Side-chain swaps in a minibinder against a Streptomyces acyl-CoA thioesterase-like C-terminal domain-containing protein

Target sequence: MLRRRRRPARAARGPGSSAIADRLWLKLDPSTLGWALGQPSGKGEMRAWFGLADGRDADPLSLLLAVDALPPTAFEMGLSGWVPTIELTVHVRAKPAPGPLRVAITTRNLAGGFLEEDAEVWDSADRLVAQSRQLARARLR

Starting binder, 65 residues: MDFLNFKIKIEPEKYPDDDDVYIVKLTMSNNEKIIKKVFHFDTFDELKIMYEIIDKLADIFYKER

Computed backbone of the complex, before any changes:
């Protein structure tokens, strides 16, 4: 009997009460998914396509979502669990052209229980539309 | 939109009756002005926090009512 499924409470309808996945979509680049197959690369790099779930074109505020929407680069460093953001700085460089965004995130340093995560966001016209740096807490276990 | 830089700092704050309260400090700036906002959340779900901040900013920047 497959009819009894765990369902989300409902489709997202607004901020503060919605499932996050209902407002955006991601398509992760398979070449950066080794961590999901139990083989993290150790390079601290991840890439994805990003868009809004309702099909609207991204705007400058959507870039704040895009830089923080991917799984943490800590997974590529072989870490697991909760990697909370402490501080995030975002520079919006331009209004995105219509179409999906490309997001690339990298971490170069894991030290003292913290890591930085840098993001770049490129639009469909191959323009850099946003870049960011965050400091996050890295659980060593 | 006038602002080019956004800085978001998330600080846990714990009170006797306010477990899981997080202070989120937002600084928005461009070449001419700096605006600071403070938000409080009862959860540390980053995307949920970002959605709520973005919705409040959209009300400020895009709506005229």
């Amino acid at each position: 009997m497959l009819r009894r499924r765990r369902r989300p409470a409902r489709a997202a309808r607004g901020p503060g009460s919605s499932a996050i996945a209902d407002r955006l979509w991601l398509k992760l680049d398979p070449s950066t998914l080794g961590w999901a197959l139990g083989q993290p690369s150790g390079k601290g790099e991840m890439r994805a396509w990003f868009g809004l779930a309702d099909g609207r074109d991204a705007d400058p505020l959507s870039l704040l979502l895009a830089v923080d929407a991917l799984p943490p680069t800590a997974f590529e460093m072989g870490l697991s669990g909760w990697v909370p953001t402490i501080e995030l700085t975002v520079h919006v460089r331009a209004k995105p052209a219509p179409g999906p965004l490309r997001v690339a995130i990298t971490t170069r340093n894991l030290a003292g229980g913290f890591l930085e995560e840098d993001a770049e966001v490129w639009d469909s016209a191959d323009r850099l539309v946003a870049q960011s740096r965050q400091l996050a807490r890295a659980r060593l276990r | 939109m006038d602002f080019l830089n956004f800085k978001i700092k998330i600080e846990p704050e714990k009170y006797p009756d306010d477990d899981d309260v997080y202070i989120v400090k937002l600084t928005m700036s461009n070449n001419e002005k700096i605006i600071k906002k403070v938000f409080h959340f009862d959860t540390f779900d980053e995307l949920k926090i970002m959605y709520e901040i973005i919705d409040k900013l959209a009300d400020i920047f895009y709506k005229e009512r």

The site combines a target strand, Ile86 to Val92, with a helical surface bearing Ile20, Arg23, Leu61, Leu64, Leu65 and Asp68. The binder pairs its first strand with the target's through backbone hydrogen bonds and lays a helix across the neighbouring surface. All structures and effects here are computed, and none comes from experiment. Each mutant is made from, and compared with, the best binder so far, called the reference.

The first mutant changes Phe6 to Val and Glu46 to Gln. The binder's Phe6 rests on target Leu64 and Val92, while Glu46 hydrogen bonds to target Thr85, close to the like charge of Asp68. Predicted binding is much weaker. No reliable pose emerges. Valine may be too short to cover the hydrophobic patch, but the two effects cannot be separated.

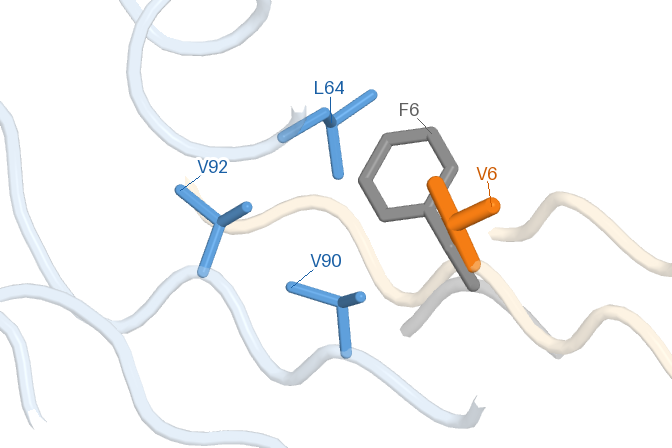
Phe6 to Val beside target Leu64, Val90 and Val92, with the old side chain gray, the new one orange and target residues blue. Each close-up shows one of several predicted models, with close polar atoms joined by dashes; only those that persist from model to model count as bonds in the text.

Next come Leu47 to Ala and Glu52 to Asn, both in the binder's helix. Leu47 touches target Ala69, and Glu52 has no lasting partner. Predicted affinity is far lower. The binder's placement becomes uncertain, and the original contacts do little to explain why.

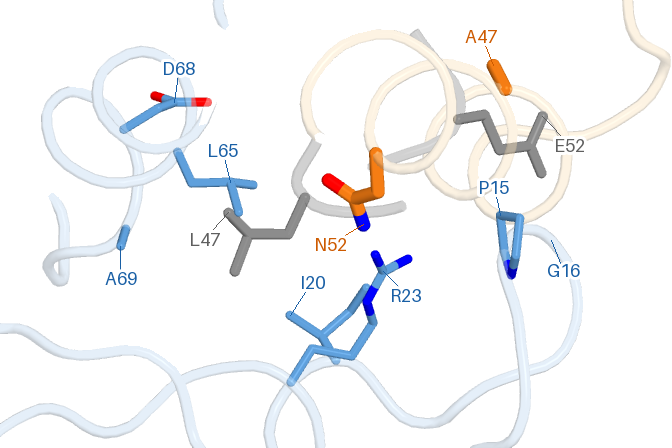
Leu47 to Ala and Glu52 to Asn, overlaid on the earlier pose near target Ile20, Arg23, Asp68 and Ala69.

Leu4 to Val is paired with Leu47 to Phe. Leu4 makes a backbone hydrogen bond to target Val92, and Leu47 meets Ala69. The mutant's predicted binding is much weaker, without a dependable pose. Valine keeps the same backbone groups, so crowding by the new ring is one possibility, though untested alone.

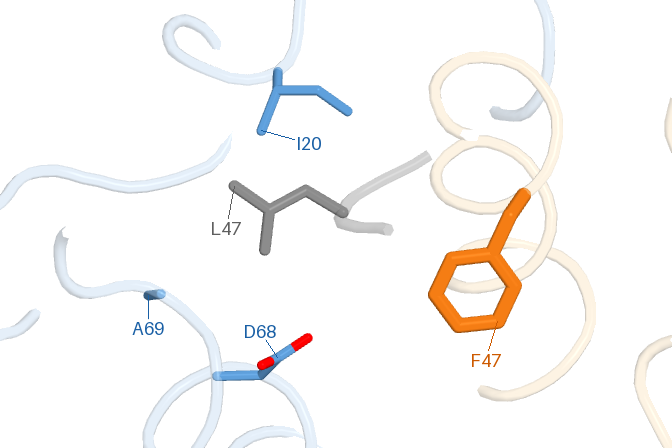
Leu47 to Phe, overlaid on the earlier pose beside target Ile20, Asp68 and Ala69.

Another mutant takes Ile8 to Leu and Glu46 to Ala. Ile8 meets target Leu88 with both backbone and side chain, and Glu46 bonds to Thr85. Predicted affinity is lower. In a shifted pose, Leu8 keeps the backbone bond but loses the packing, and Ala46 hardly reaches the target. These losses may outweigh any relief from removing a negative charge near target Asp68.

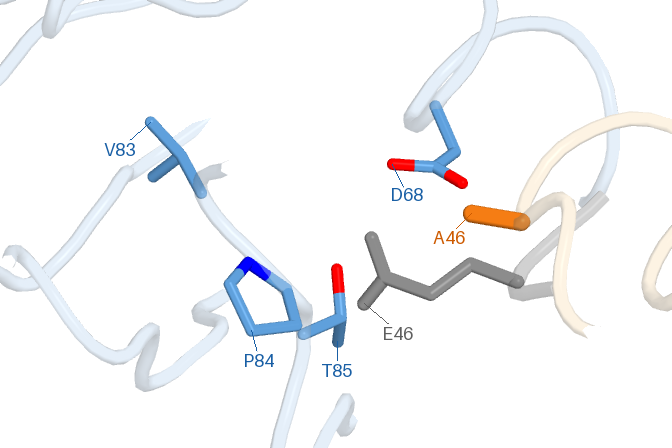
Glu46 to Ala beside target Asp68, Pro84 and Thr85.

Glu11 to Ile comes with Tyr51 to Leu. Glu11 has no regular contact, whereas Tyr51 lies against target Ile20, Arg23 and Leu65 and hydrogen bonds to the Ile20 backbone. Predicted binding is far weaker, and no credible pose is found. Leucine lacks tyrosine's reach and hydroxyl, making that swap the likelier cause.

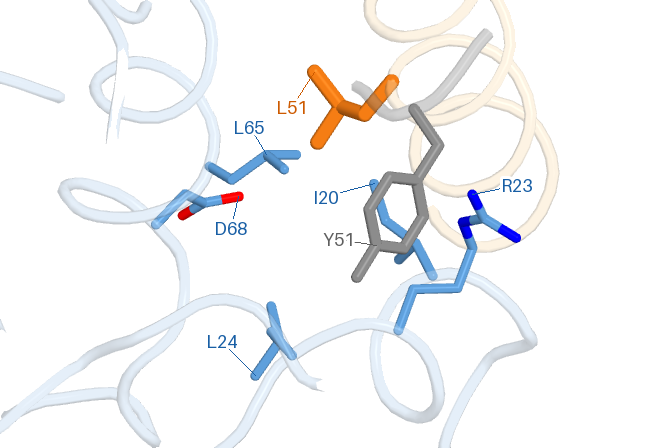
Tyr51 to Leu among target Ile20, Arg23, Leu24 and Leu65.

The swaps Met50 to Ala and Leu57 to Met alter helix residues that touch target Leu64 and Leu61, respectively. Predicted affinity is much lower. The complex cannot be modelled with confidence. Alanine plausibly leaves a gap over Leu64, although the other swap may contribute.

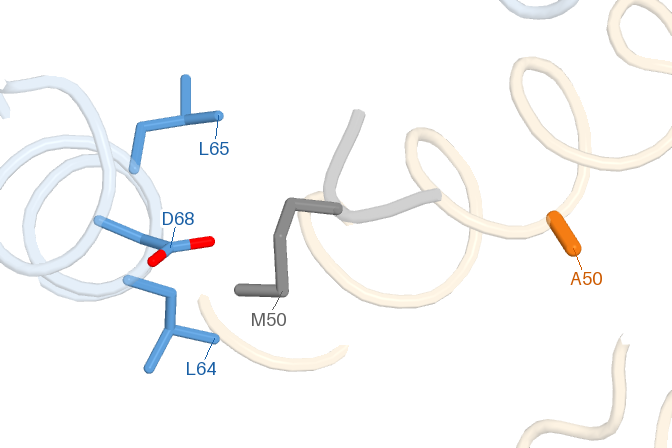
Met50 to Ala, overlaid on the earlier pose near target Leu64, Leu65 and Asp68.

Lys9 to Arg is tried with Phe44 to Tyr. Lys9 only grazes target Ile86 and Glu87, while Phe44, in a binder loop, rests on target Trp82 and Pro84. Predicted binding is stronger, and this mutant becomes the reference. Arg9 remains peripheral. Tyr44 gives up the Trp82 contact but stays on Pro84 and hydrogen bonds to the Thr85 backbone, while the binder's Glu46 loses its packing on Thr85. The added hydroxyl probably helps by giving an exposed backbone group a partner.

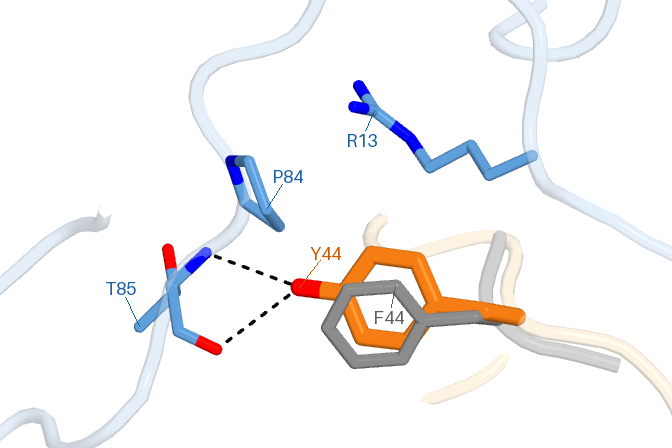
Phe44 to Tyr near target Arg13, Pro84 and Thr85, with the old binder overlaid on the new pose.

On this reference, Lys14 to Met accompanies Met50 to Tyr. Lys14 makes no steady contact, and Met50 covers target Leu64. Predicted affinity is lower. Met14 stays free, while Tyr50 meets target Asp68 and Leu88. The pose shifts, the binder's Phe6 leaves Leu64, and the backbone bonding to target Val92 passes from binder Leu4 to Asn5 and Phe6. The rigid ring may be pushing the strand out of place.

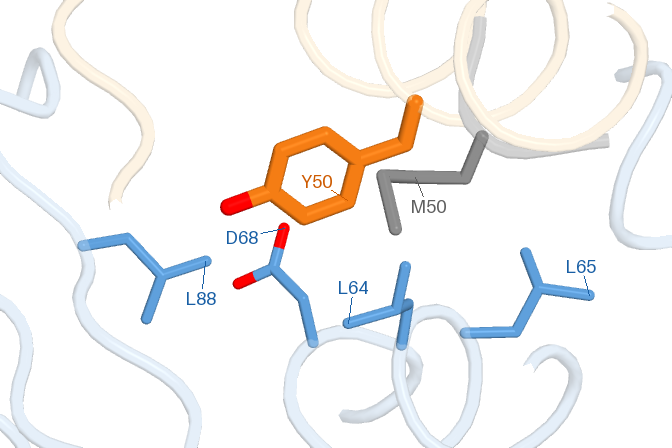
Met50 to Tyr beside target Leu64, Leu65, Asp68 and Leu88.

Tyr44 to Ser and Leu47 to Trp follow. Tyr44 engages target Pro84 and Thr85, and Leu47 touches Ala69. The pair gives weaker predicted binding. Ser44 loses hold of the target, suggesting that a hydroxyl needs the ring's reach. Trp47 contacts target Arg13 and Ala69, but the binder moves, breaking its strand's contacts from Leu4 to Val92, Asn5 to His91 and Phe6 to Leu64.

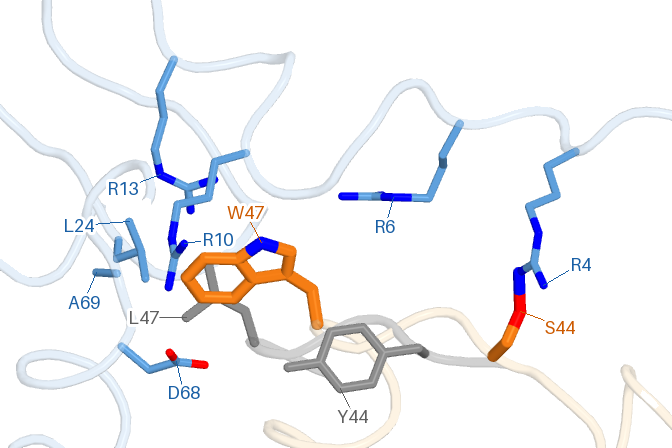
Leu47 to Trp and Tyr44 to Ser near target Arg13, Leu24, Asp68 and Ala69, with the old binder overlaid on the new pose.

Asp45 to Tyr is combined with Tyr51 to Lys. Asp45 has no stable partner, and Tyr51 now lies on target Arg23, Leu24 and Leu65. Predicted affinity is lower. Tyr45 finds no partner either, Lys51 merely brushes target Ala21, and the displaced binder's Tyr62 leaves Leu61. Lysine probably suits this spot poorly, offering no flat face and bringing positive charge toward Arg23.

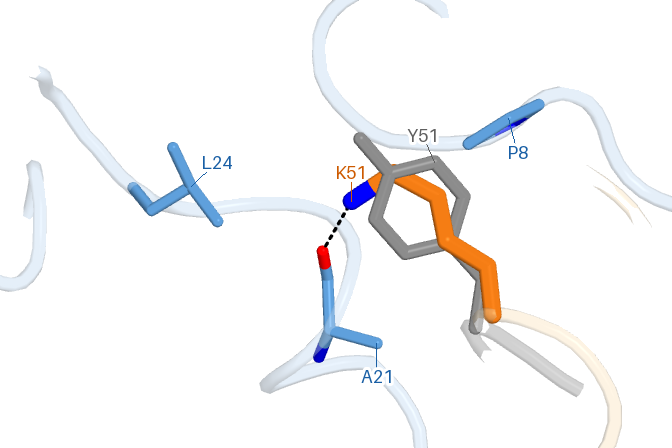
Tyr51 to Lys near target Pro8, Ala21 and Leu24, with the old binder overlaid on the new pose.

The next swaps are Phe6 to Ala and Asp19 to Met. Phe6 sits on target Leu64 and Val92, while Asp19 is a loop residue without steady contacts. Predicted binding is much weaker, with no trustworthy pose. Together with the valine result, this suggests that position 6 needs hydrophobic bulk.

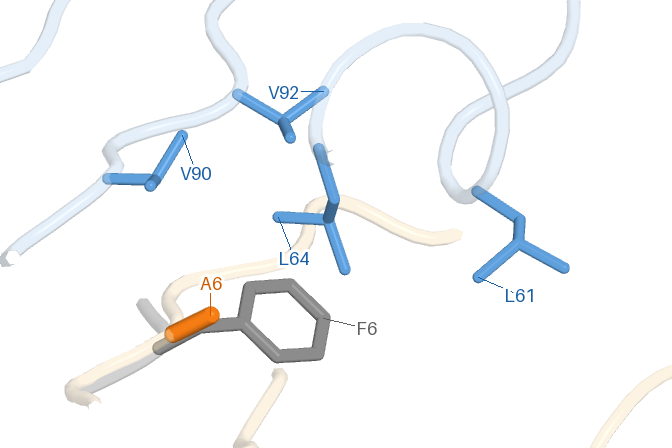
Phe6 to Ala beside target Leu61, Leu64, Val90 and Val92.

Tyr51 to Lys returns, now with Tyr62 to Phe. Tyr51 covers target Arg23, Leu24 and Leu65, and Tyr62 touches Leu61. Predicted affinity is far lower, and the pose is unresolved. The drop exceeds that of the earlier Lys51 mutant, so the accompanying swaps seem to matter too.

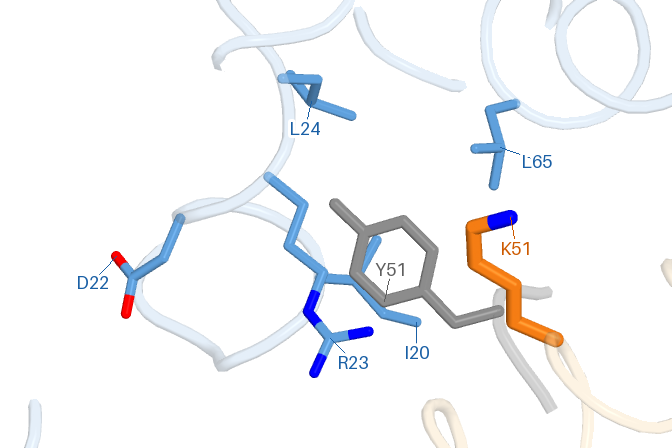
Tyr51 to Lys among target Ile20, Asp22, Arg23, Leu24 and Leu65.

Asn5 to Pro joins Tyr51 to Leu. Asn5 hydrogen bonds to target His91, and Tyr51 occupies the patch around Arg23. Predicted binding is weaker. The binder adopts a different pose, with Pro5 on target Arg93 and Leu51 on Leu61. Proline lacks a backbone NH and tends to distort strands, so it may compound the loss of the tyrosine.

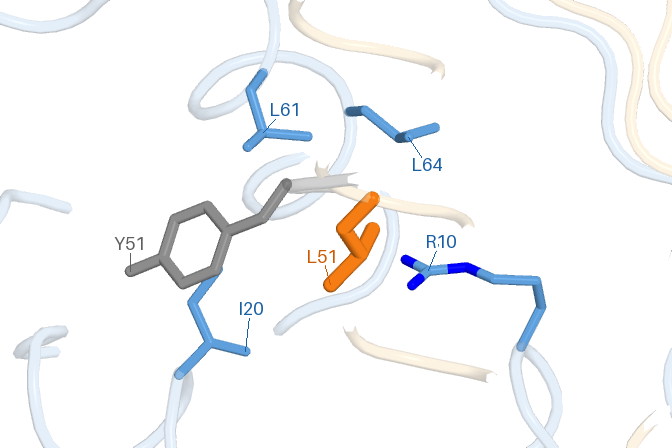
Tyr51 to Leu near target Arg10, Ile20, Leu61 and Leu64, with the old binder overlaid on the new pose.

Ile8 to Lys and Glu46 to Ser alter the residues that pack on target Leu88 and bond to Thr85, respectively. This mutant has much lower predicted affinity and no convincing pose. Burying a charge beside Leu88 is likely costly, and serine may be too short to replace glutamate's bond.

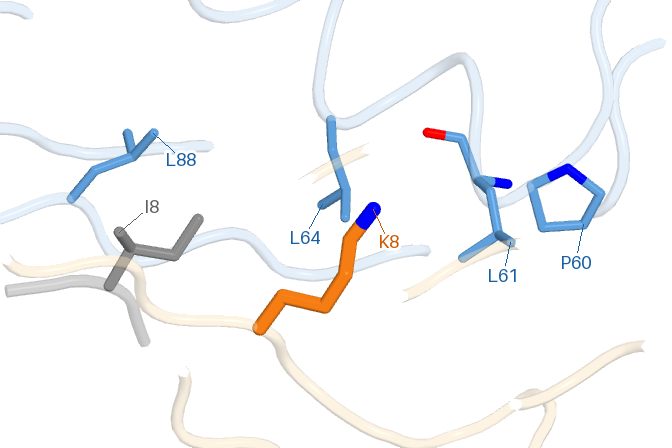
Ile8 to Lys, overlaid on the earlier pose near target Leu61, Leu64 and Leu88.

Leu47 to Asp is made with Ile54 to Val. Leu47 touches target Ala69, and Ile54 sits among Leu61, Leu64 and Leu65. Predicted binding is stronger, so both swaps enter the reference. Asp47 has no steady contact, while Val54 retains the leucine cluster. The pose shifts, bringing binder Phe3 onto target Arg93 and Met50 onto Leu88. Valine may let the helix settle differently, and aspartate may suit the arginine-rich surroundings, but neither swap is isolated.

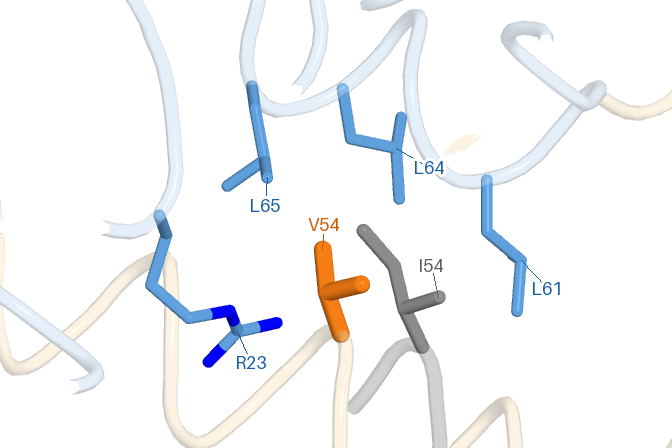
Ile54 to Val among target Arg23, Leu61, Leu64 and Leu65.

Ile8 to Val and Leu57 to Lys change the residues resting on target Leu88 and Leu61. Predicted affinity is much lower. Val8 keeps its backbone bond but loses side-chain packing, and Lys57 has no lasting contact. As the pose moves, binder Tyr51 bonds to target Arg23 but leaves Leu24. Like the leucine result, this suggests that isoleucine's particular shape fits Leu88.

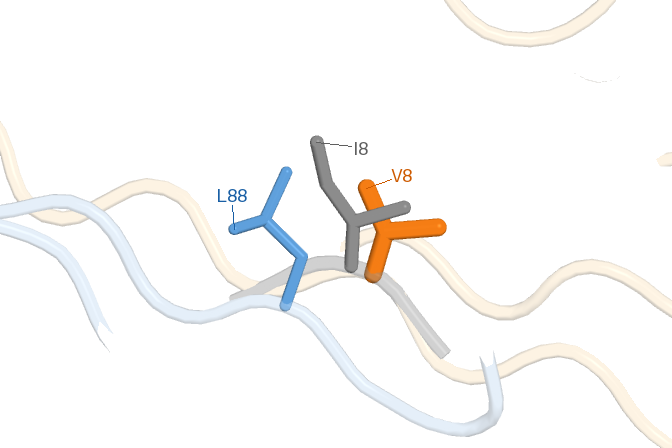
Ile8 to Val beside target Leu88.

Leu57 to Ala comes with Ala58 to Arg. Leu57 lies on target Leu61, which Ala58 scarcely reaches. Predicted binding is stronger, and the mutant becomes the reference. Ala57 makes only glancing contact, but Arg58 packs on Leu61 and forms a salt bridge with target Asp59, despite the nearby positive Arg23. In the shifted pose, binder Phe61 meets target Pro60 and Leu61, and Tyr62 bonds to Asp59, while Met50 leaves Leu64. Arginine's long stem and charged tip plausibly suit this boundary between hydrophobic and acidic surface, with alanine perhaps making room.

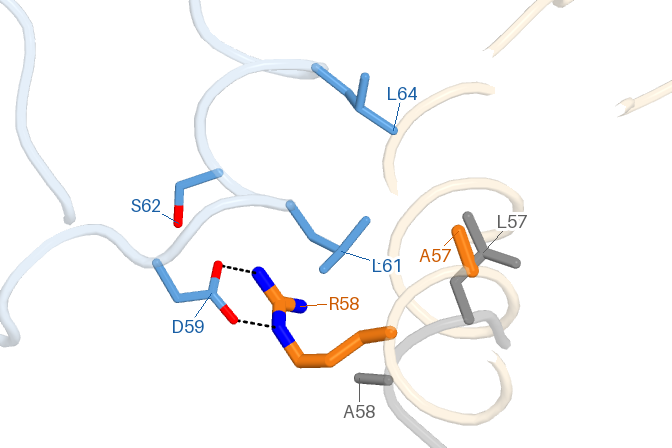
Ala58 to Arg and Leu57 to Ala near target Asp59, Leu61, Ser62 and Leu64, with the old binder overlaid on the new pose.

This last reference is the best design overall, with a confidently modelled interface and much stronger predicted binding than the start. It carries Lys9 to Arg, Phe44 to Tyr, Leu47 to Asp, Ile54 to Val, Leu57 to Ala and Ala58 to Arg. In its final model, Arg9 forms a salt bridge with target Glu87, and Asp47 touches Ile20.

Final binder: MDFLNFKIRIEPEKYPDDDDVYIVKLTMSNNEKIIKKVFHFDTYDEDKIMYEIVDKARDIFYKER

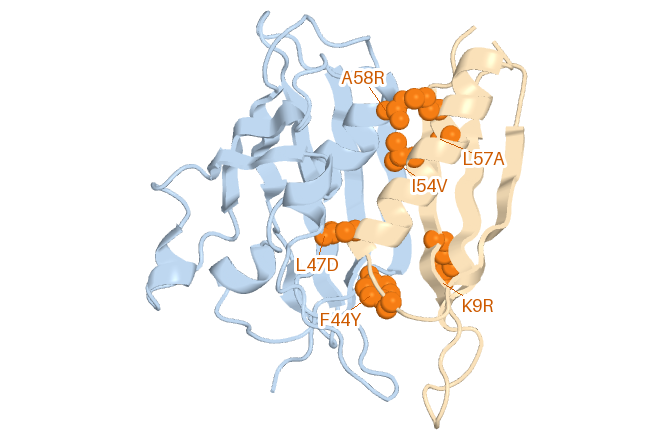
The final complex, with the target pale blue, the binder pale orange and side chains that differ from the start as orange spheres.

For this target, the predictions favor a binder strand paired along Ile86 to Val92, with a large hydrophobic residue like Phe at binder position 6, Ile at 8, and positive charges at 7 and 9 facing target Glu87. Near target Thr85, they favor Tyr at 44 and Glu at 46 as hydrogen-bond partners. The helix does best with flexible Met at 50, Tyr at 51 over target Arg23, Leu24 and Leu65, and compact Val at 54 on the leucine cluster. Around that core, binder Asp55 pairs with target Arg23, and binder Arg58 and Tyr62 engage Asp59. Binder positions 47 and 57 can give up their leucines, at least as Asp and Ala with their accompanying swaps.

The predictions disfavor shrinking binder position 6, replacing Ile8, Glu46 or Tyr51, putting proline in the pairing strand, and placing aromatic rings at 47 or 50. Because every mutant carries two swaps, each single-position preference remains an inference.